# Antibody variants against a Vulcanisaeta Like-Sm protein

The target is a Like-Sm ribonucleoprotein core protein from the archaeon Vulcanisaeta, a member of a family known for forming RNA-binding rings.

Target sequence: MERPQQPMKTLQKLVGKHVTIRLKNNKVLRGVLVNYDDCMNLIIDEGEELDQKGENVVVKYGRLVIRGTQVLYITSEETMG

The binder is an antibody Fv, with residues numbered sequentially along each chain.

Starting design: VH: QVQLQESGPGLVKPSETLSLTCTVSGFSISSSQWHWVRQAPGKGLEWLGVIQSNGGPHYNTPFTSRLTISVDTSKNQFSLKLSSVTAADTAVYYCARMESLSLSHWGQGTLVTVSS VL: EIVLTQSPDFQSVTPKEKVTITCRASQSVLEYLHWYQQKPDQSPKLLIKHASTLQSGIPSRFSGSGSGTDFTLTINSLEAEDAATYYCQQGVNIRPTFGQGTKLEIK

A model of the two together, with the target as the first chain:
């Protein structure tokens, strides 16, 4: 499955929600999306890095910025079930 | 050069709706975040709300029942309507563009007085 | 909901003095803390974004520092035209907030 495009309108709907972010280096992060900018940089609260299966926390970050250039895709945890 | 200009009536009667328009030149309103900020005489800055390009608005909590922010891309304008105004709504109203999460461009402001 | 508290609320200063204004956030705003200058009867003007990045056209006597919750605006050798009210603003979330302002006057 090709990675979805995440336009600004889609990111707006995700503000305040729990999200999962896959990075281009294959890391999986999750947390609460609190803001984003026009370069698709993401501000995440309660950020955690997950293992490859997305099941276990391997690193806890807290509040962090994810550079838009590193993001492969972003999904809502609600859609992940 | 990006320029923002507020326009609208400077006097509004109590209980009526305050209506302002911000005209943007030098930049497309379909990109970026567009904010309204006000300042009562002698007071600090109060954020009212934002409309995001291709998205809906977000409002400051005290205004959620009274405030509407909208965009007209064909005119490169965004607007503010504040219903049921009182004297407490007398202020200078600013429109502003947010860039990199800072308010980089501001209009000159327009004073709106709420008085009978 | 992020509260920004500036200190002091007011300061009367002599030209050429160093002025320091602080802004404390109720929770981390990372580096997304910005400083504005507002002269009487004018709109606010962005001085510094992202805690320390001086904007084009702003004199080098202005500088900013800090991260997380504690931030400082410094005016090194105050000039008469710097009499104004200064505001901090956070942009870390979708609902920006401003500090209450710090008014500087010339003695």
């Amino acid at each position: 499955m090709e990675r979805p495009q995440q336009p600004m309108k889609t990111l707006q709907k995700l503000v305040g929600k729990h999200v999962t972010i896959r990075l281009k280096n294959n890391k999986v992060l999750r947390g609460v999306l609190v803001n984003y900018d026009d370069c698709m940089n993401l501000i995440i609260d309660e950020g955690e890095e997950l293992d490859q299966k997305g099941e276990n926390v391997v690193v806890k970050y807290g509040r962090l910025v994810i550079r838009g250039t590193q993001v492969l895709y972003i999904t809502s945890e609600e859609t992940m079930g | 050069q990006v320029q923002l200009q507020e326009s609208g009536p400077g006097l509004v009667k109590p209980s009526e709706t305050l209506s302002l328009t911000c005209t943007v030149s030098g930049f497309s309103i379909s990109s970026s975040q567009w904010h309204w900020v006000r300042q009562a005489p002698g007071k600090g800055l109060e954020w009212l709300g934002v409309i995001q390009s291709n998205g809906g608005p977000h409002y400051n909590t005290p205004f959620t029942s009274r405030l509407t922010i909208s965009v007209d891309t064909s005119k490169n304008q965004f607007s503010l309507k504040l219903s049921s105004v009182t004297a407490a709504d007398t202020a200078v109203y600013y429109c502003a563009r947010m860039e990199s999460l800072s308010l980089s461009h501001w209009g000159q402001g327009t004073l709106v007085t709420v008085s009978s | 909901e992020i509260v920004l508290t500036q200190s002091p609320d007011f300061q009367s200063v002599t030209p050429k003095e160093k002025v320091t204004i602080t802004c404390r956030a109720s929770q981390s705003v990372l580096e997304y803390l910005h400083w504005y200058q507002q002269k009487p009867d004018q709109s606010p003007k962005l001085l510094i974004k992202h805690a320390s990045t001086l904007q084009s056209g702003i004199p080098s006597r202005f500088s900013g520092s800090g991260s997380g919750t504690d931030f400082t605006l410094t005016i090194n050798s105050l000039e008469a035209e710097d009499a104004a009210t200064y505001y901090c603003q956070q942009g870390v979330n979708i609902r920006p907030t401003f500090g209450q302002g710090t008014k500087l006057e010339i003695k």

The site on the target spans helical residues K9, Q12 and K13, strand residues V34 to D37, N41, I43, L64 and V65, and loop residues V15, D38 and R63. Every structure and binding outcome here comes from computation, and nothing has been measured. Each design is made from and compared with the reference, the best design so far, which is initially the starting design.

## 1. Light-chain L30Q

Light-chain L30, in CDR-L1, rests against target R63. What happens when it becomes glutamine?

Predicted binding is much weaker, and the starting design remains the reference. The variant has no reliable placement on the target, so its contacts cannot be read. Leucine probably covers the hydrocarbon stretch of the arginine side chain, a job less suited to a polar amide.

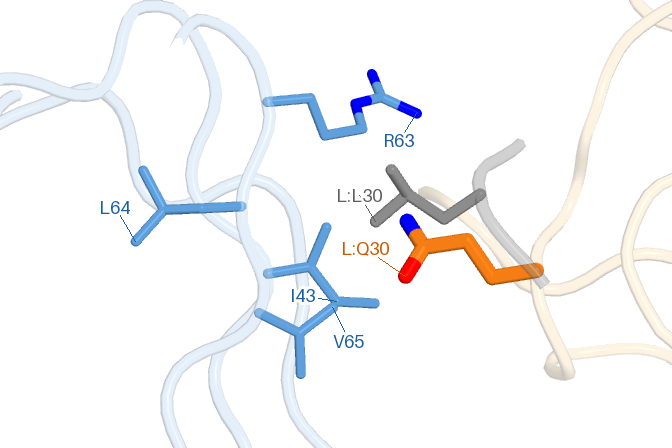
Light-chain L30Q, with the old side chain in gray, the new one in orange and target I43, R63, L64 and V65 in blue. In every panel, a dashed line is a polar contact in that particular model; the text counts only contacts that most of the models share.

## 2. Light-chain V92N

In CDR-L3, light-chain V92 lies against target I43. How does asparagine fare in its place?

The result is a large predicted loss, and the mutation is dropped. The modelled complex is too uncertain to assign contacts. Although similar in size to valine, asparagine would likely give up water without finding a hydrogen-bond partner on the isoleucine side chain.

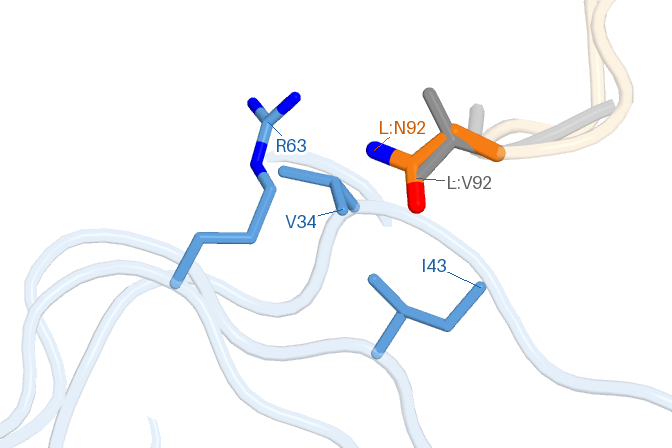
Light-chain V92N, overlaid on the earlier design's pose, with target V34, I43 and R63.

## 3. Heavy-chain L101F

Heavy-chain L101, in CDR-H3, contacts target D37. What does a phenylalanine do here?

Predicted binding is stronger, and this design becomes the reference. The ring lies across target N35, Y36, D37, N41 and I43. New hydrogen bonds also appear, from heavy-chain S32 to target D38 and from heavy-chain Q33 to target N35 and the Y36 backbone. The broad, flat side chain seems to cover the strand surface more fully than leucine, which may seat the nearby polar groups better.

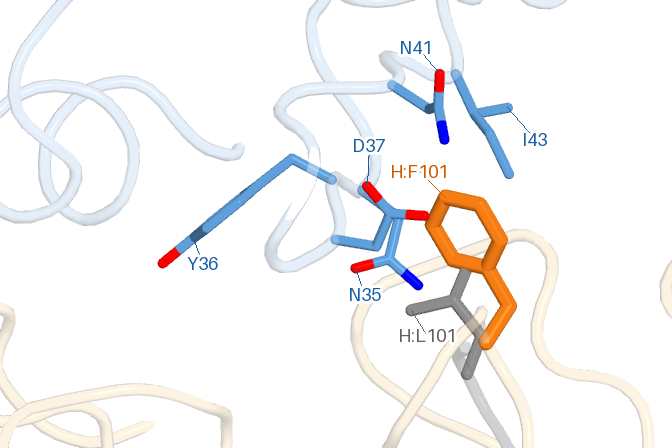
Heavy-chain L101F with target N35, Y36, D37, N41 and I43.

## 4. Light-chain S28P

The backbone of light-chain S28, in CDR-L1, forms a hydrogen bond with target R63. How does the design respond to proline?

Predicted binding is about the same, so the reference keeps serine. Proline makes the same backbone bond. Since proline retains a carbonyl oxygen that can accept a hydrogen bond, the serine side chain appears to be dispensable.

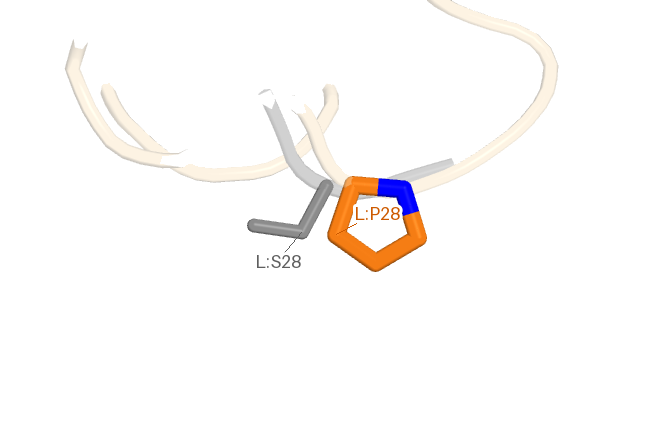
Light-chain S28P, with no target residue near enough to be drawn.

## 5. Heavy-chain S53Q

Heavy-chain S53, in CDR-H2, has no consistent contact with the target. What comes of lengthening it to glutamine?

The calculation shows no clear preference, and the reference stands. Glutamine also finds no lasting partner. Its extra length probably stays in solvent, where either polar residue is comfortable.

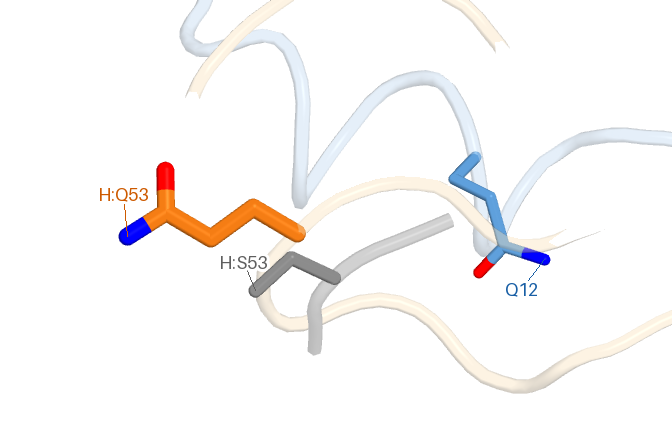
Heavy-chain S53Q with target Q12.

## 6. Light-chain N93Q

Light-chain N93, in CDR-L3, hydrogen-bonds through its backbone to target N35. What is the effect of glutamine, one methylene longer?

Predicted binding is essentially unchanged, and asparagine stays. The bond to target N35 persists. Because the main chain supplies it, the length of the amide side chain likely matters little.

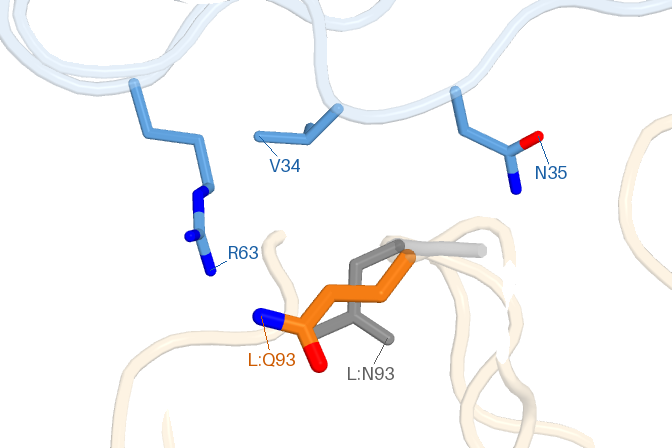
Light-chain N93Q with target V34, N35 and R63.

## 7. Heavy-chain F101V

Heavy-chain F101 covers target N35, Y36, D37, N41 and I43. How does valine, another hydrophobic residue, compare?

It is strongly disfavored by the calculation, so phenylalanine is retained. No dependable binding arrangement emerges. Valine is presumably too short to span this patch, a reading consistent with phenylalanine also outperforming leucine.

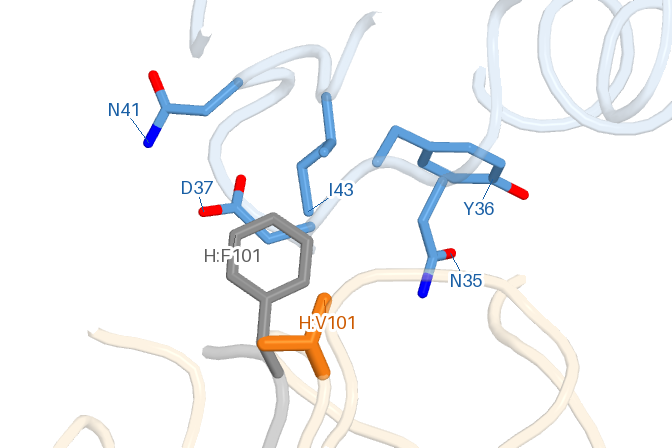
Heavy-chain F101V with target N35, Y36, D37, N41 and I43.

## 8. Heavy-chain S100G

Next door in CDR-H3, heavy-chain S100 only grazes target D37. What follows when glycine removes its side chain?

There is no clear predicted gain or loss, and the reference is unchanged. Glycine brushes D37 just as lightly. The serine hydroxyl seems to contribute little, and the loop appears to tolerate the added flexibility.

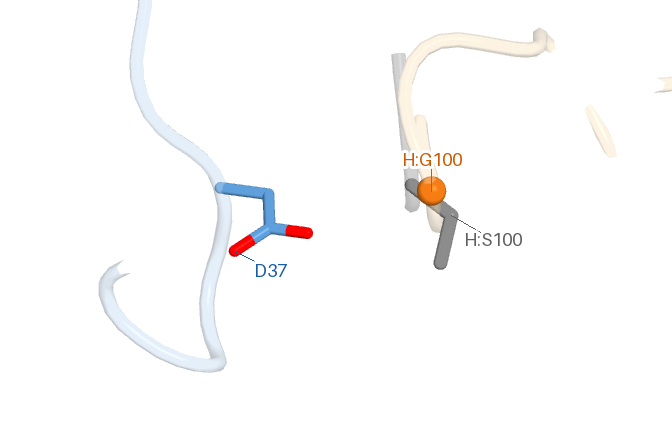
Heavy-chain S100G with target D37.

## 9. Light-chain G91R

Light-chain G91, in CDR-L3, makes a backbone hydrogen bond to target N35. What happens with arginine at this position?

Predicted binding is far weaker, and glycine is kept. The antibody can no longer be placed with confidence. A bulky, charged side chain may not fit where the loop approaches the target so closely, or the loop may need a backbone shape that glycine adopts more easily.

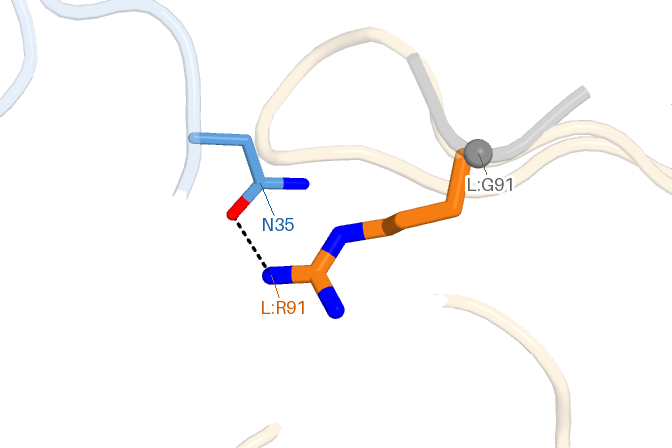
Light-chain G91R with target N35.

## 10. Light-chain V92K

In the current reference, light-chain V92 touches both I43 and R63 of the target. How does lysine perform there?

It brings a large predicted loss and is not carried forward. The model gives no trustworthy picture of the new contacts. As with asparagine, a polar group probably suits the I43 surface poorly, and lysine's positive charge may also be repelled by R63.

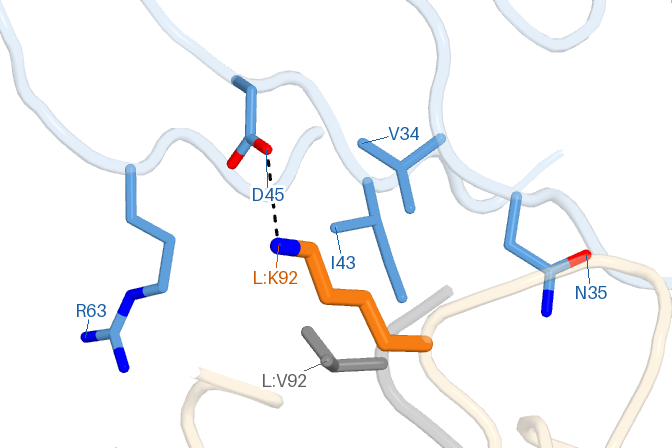
Light-chain V92K with target V34, N35, I43, D45 and R63.

## 11. Heavy-chain G56V

Heavy-chain G56, in CDR-H2, has a backbone hydrogen bond to target Q12 in the starting design but no persistent contact in the reference. What does valine change?

The mutation is favored by the calculation and joins heavy-chain L101F in the new reference. Valine itself has no regular contact with the target, so direct interactions do not explain the result. Elsewhere, heavy-chain Q52 gains a hydrogen bond to the backbone of target Q12, heavy-chain S53 also bonds to Q12, and heavy-chain Q33 settles against target Y36. Valine may act indirectly, by restricting the loop to a useful shape.

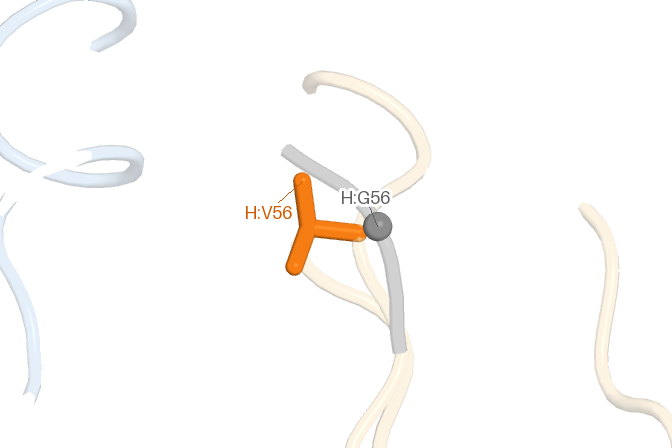
Heavy-chain G56V, with no target residue close enough to appear.

## 12. Light-chain L30Q

Light-chain L30 now lies against target L64 as well as R63. How does glutamine fare with the two heavy-chain mutations in place?

Predicted binding is again much weaker, and leucine stays. The position of the antibody is once more uncertain. The heavy-chain changes apparently cannot make up for losing a nonpolar contact on the light-chain side.

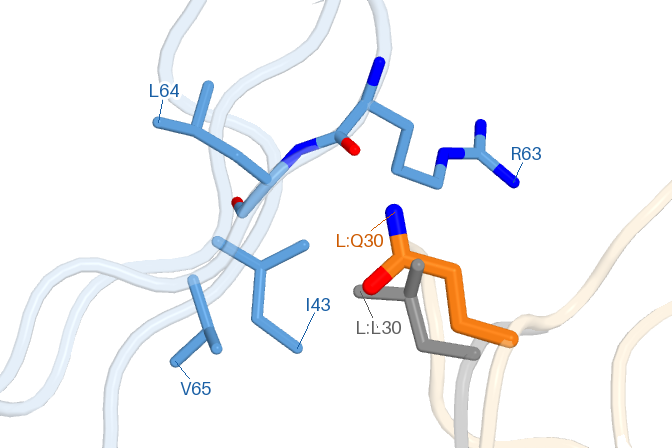
Light-chain L30Q, superimposed on the earlier design's pose, with target I43, R63, L64 and V65.

## 13. Light-chain Y32M

Light-chain Y32, in CDR-L1, sits against target I43 and V65. What results from exchanging its ring for methionine?

The exchange yields a predicted gain, and this design becomes the reference. Methionine keeps the contact with I43 but not V65, while heavy-chain N54 comes to rest against target K9. A flexible nonpolar side chain may fit I43 more comfortably and let the antibody shift a little, though the local contacts alone do not account for the gain.

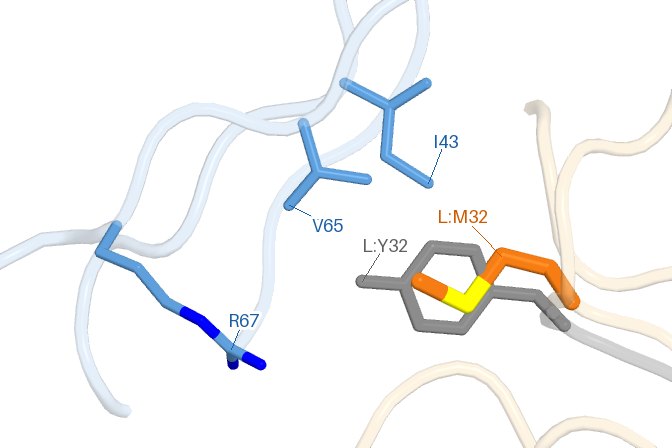
Light-chain Y32M with target I43, V65 and R67.

## 14. Heavy-chain F101V

Heavy-chain F101 still spans target N35, Y36, D37, N41 and I43. What does valine do now that heavy-chain V56 and light-chain M32 are present?

The predicted loss is again large, and the reference keeps phenylalanine. The calculation cannot settle on a convincing complex. The broad coverage of the ring seems to remain central in this background too.

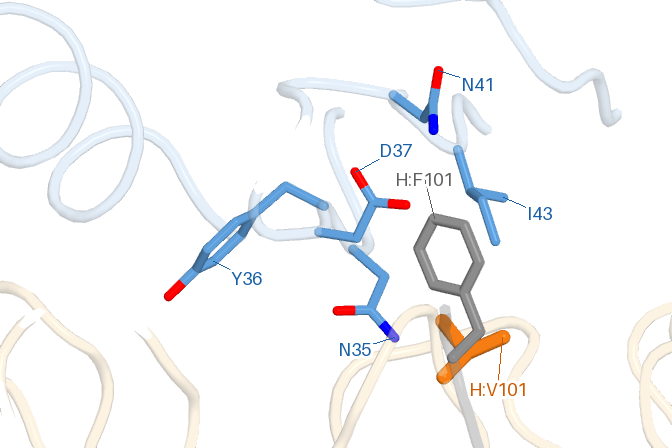
Heavy-chain F101V, overlaid on the earlier design's pose, with target N35, Y36, D37, N41 and I43.

## 15. Light-chain V92A

Light-chain V92 nestles against target I43 and R63. How does alanine, nonpolar but smaller, compare?

Alanine is heavily disfavored by the calculation, so valine remains. It only skims target V34, N35, I43 and R63, and the contact between heavy-chain N54 and target K9 disappears. Taken with asparagine and lysine, this suggests that the position needs both nonpolar character and enough bulk to fill the space.

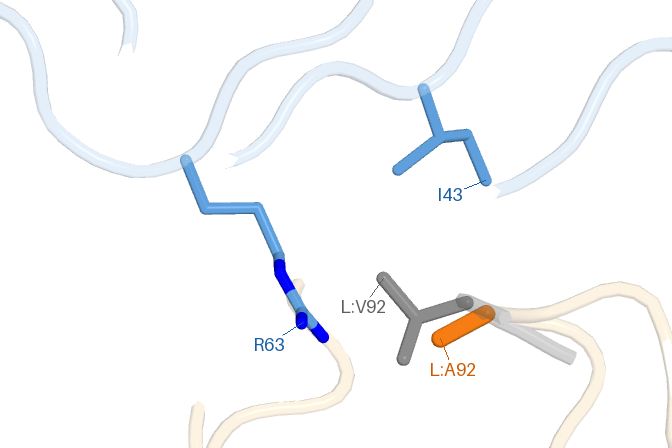
Light-chain V92A with target I43 and R63.

## 16. Heavy-chain S30N

Heavy-chain S30, in CDR-H1, has no regular partner on the target. What is the effect of asparagine?

Predicted binding stays about level, and the mutation is not adopted. Asparagine makes only glancing contact with target K9. The position likely lies at the rim of the interface, where so light a touch counts for little.

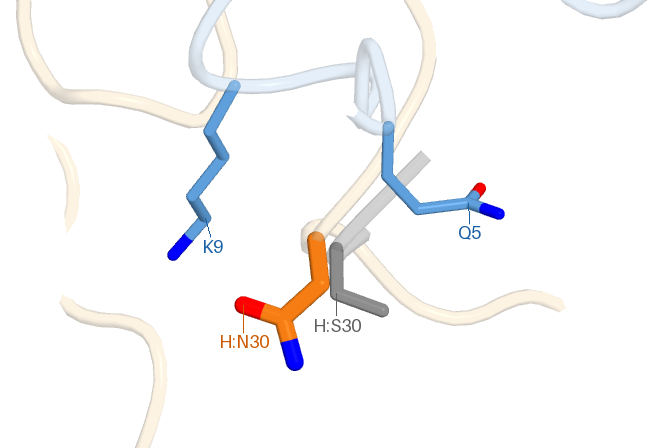
Heavy-chain S30N with target Q5 and K9.

## 17. Light-chain L30V

Light-chain L30 contacts target R63 and L64. What happens when it is shortened to valine?

Predicted binding is far weaker, and the reference holds. Valine touches target R63 and V65, no longer L64. Heavy-chain S32 also loses its backbone and side-chain hydrogen bonds to target D38, and heavy-chain Q33 loses its bond to target N35. The shorter side chain may tilt the whole antibody. Alongside the glutamine results, this implies that leucine's shape matters as well as its hydrophobicity.

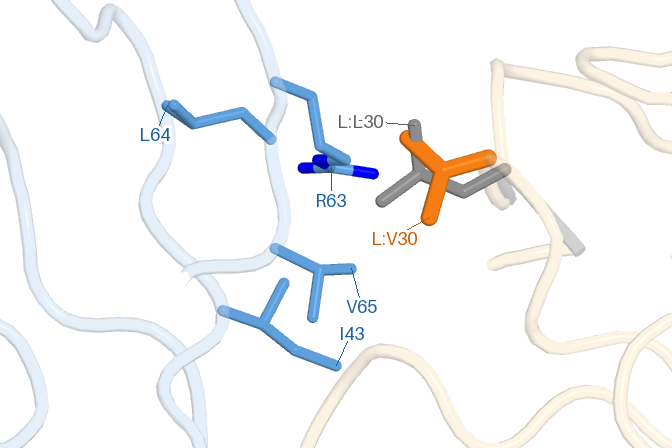
Light-chain L30V with target I43, R63, L64 and V65.

## The best design and what the target wants

Design 13 is the best overall, carrying heavy-chain L101F/G56V and light-chain Y32M. Its predicted binding is much stronger than that of the starting design, and its interface is modelled with confidence.

Final design: VH: QVQLQESGPGLVKPSETLSLTCTVSGFSISSSQWHWVRQAPGKGLEWLGVIQSNGVPHYNTPFTSRLTISVDTSKNQFSLKLSSVTAADTAVYYCARMESFSLSHWGQGTLVTVSS VL: EIVLTQSPDFQSVTPKEKVTITCRASQSVLEMLHWYQQKPDQSPKLLIKHASTLQSGIPSRFSGSGSGTDFTLTINSLEAEDAATYYCQQGVNIRPTFGQGTKLEIK

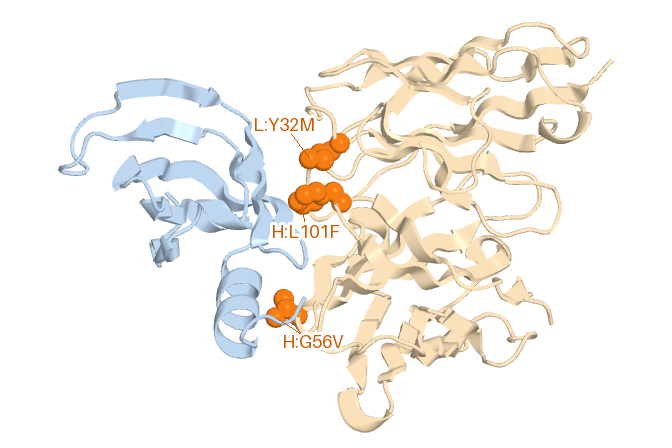
The whole final complex, with the target in pale blue, the binder in pale orange and the side chains that differ from the start as orange spheres.

The predictions favor well-fitted nonpolar side chains over the target's strands. At heavy-chain 101, they prefer phenylalanine, which reaches across target N35, Y36, D37, N41 and I43. On the light chain, they favor leucine at 30 against target R63 and L64, valine at 92 against target I43 and R63, and methionine over tyrosine at 32, also against I43.

Polar contacts surround this core in the model. Heavy-chain S32 hydrogen-bonds to target D38, which also forms a salt bridge with heavy-chain R97. Heavy-chain Q33 engages target N35 and Y36, and heavy-chain Q52, S53 and N54 gather around target Q12. Most of these positions are not varied, so their individual worth is unknown. Nearby, valine is favored over glycine at heavy-chain 56, possibly for its effect on loop shape.

The calculation is indifferent to the mutations tried at heavy-chain 30, 53 and 100, and at light-chain 28 and 93, where the backbone bonds survive. Light-chain 91 also bonds through its backbone, yet glycine is strongly preferred there to arginine. Beyond avoiding that bulky substitution, the predictions argue against shrinking heavy-chain F101 and against smaller or more polar side chains at light-chain L30 and V92.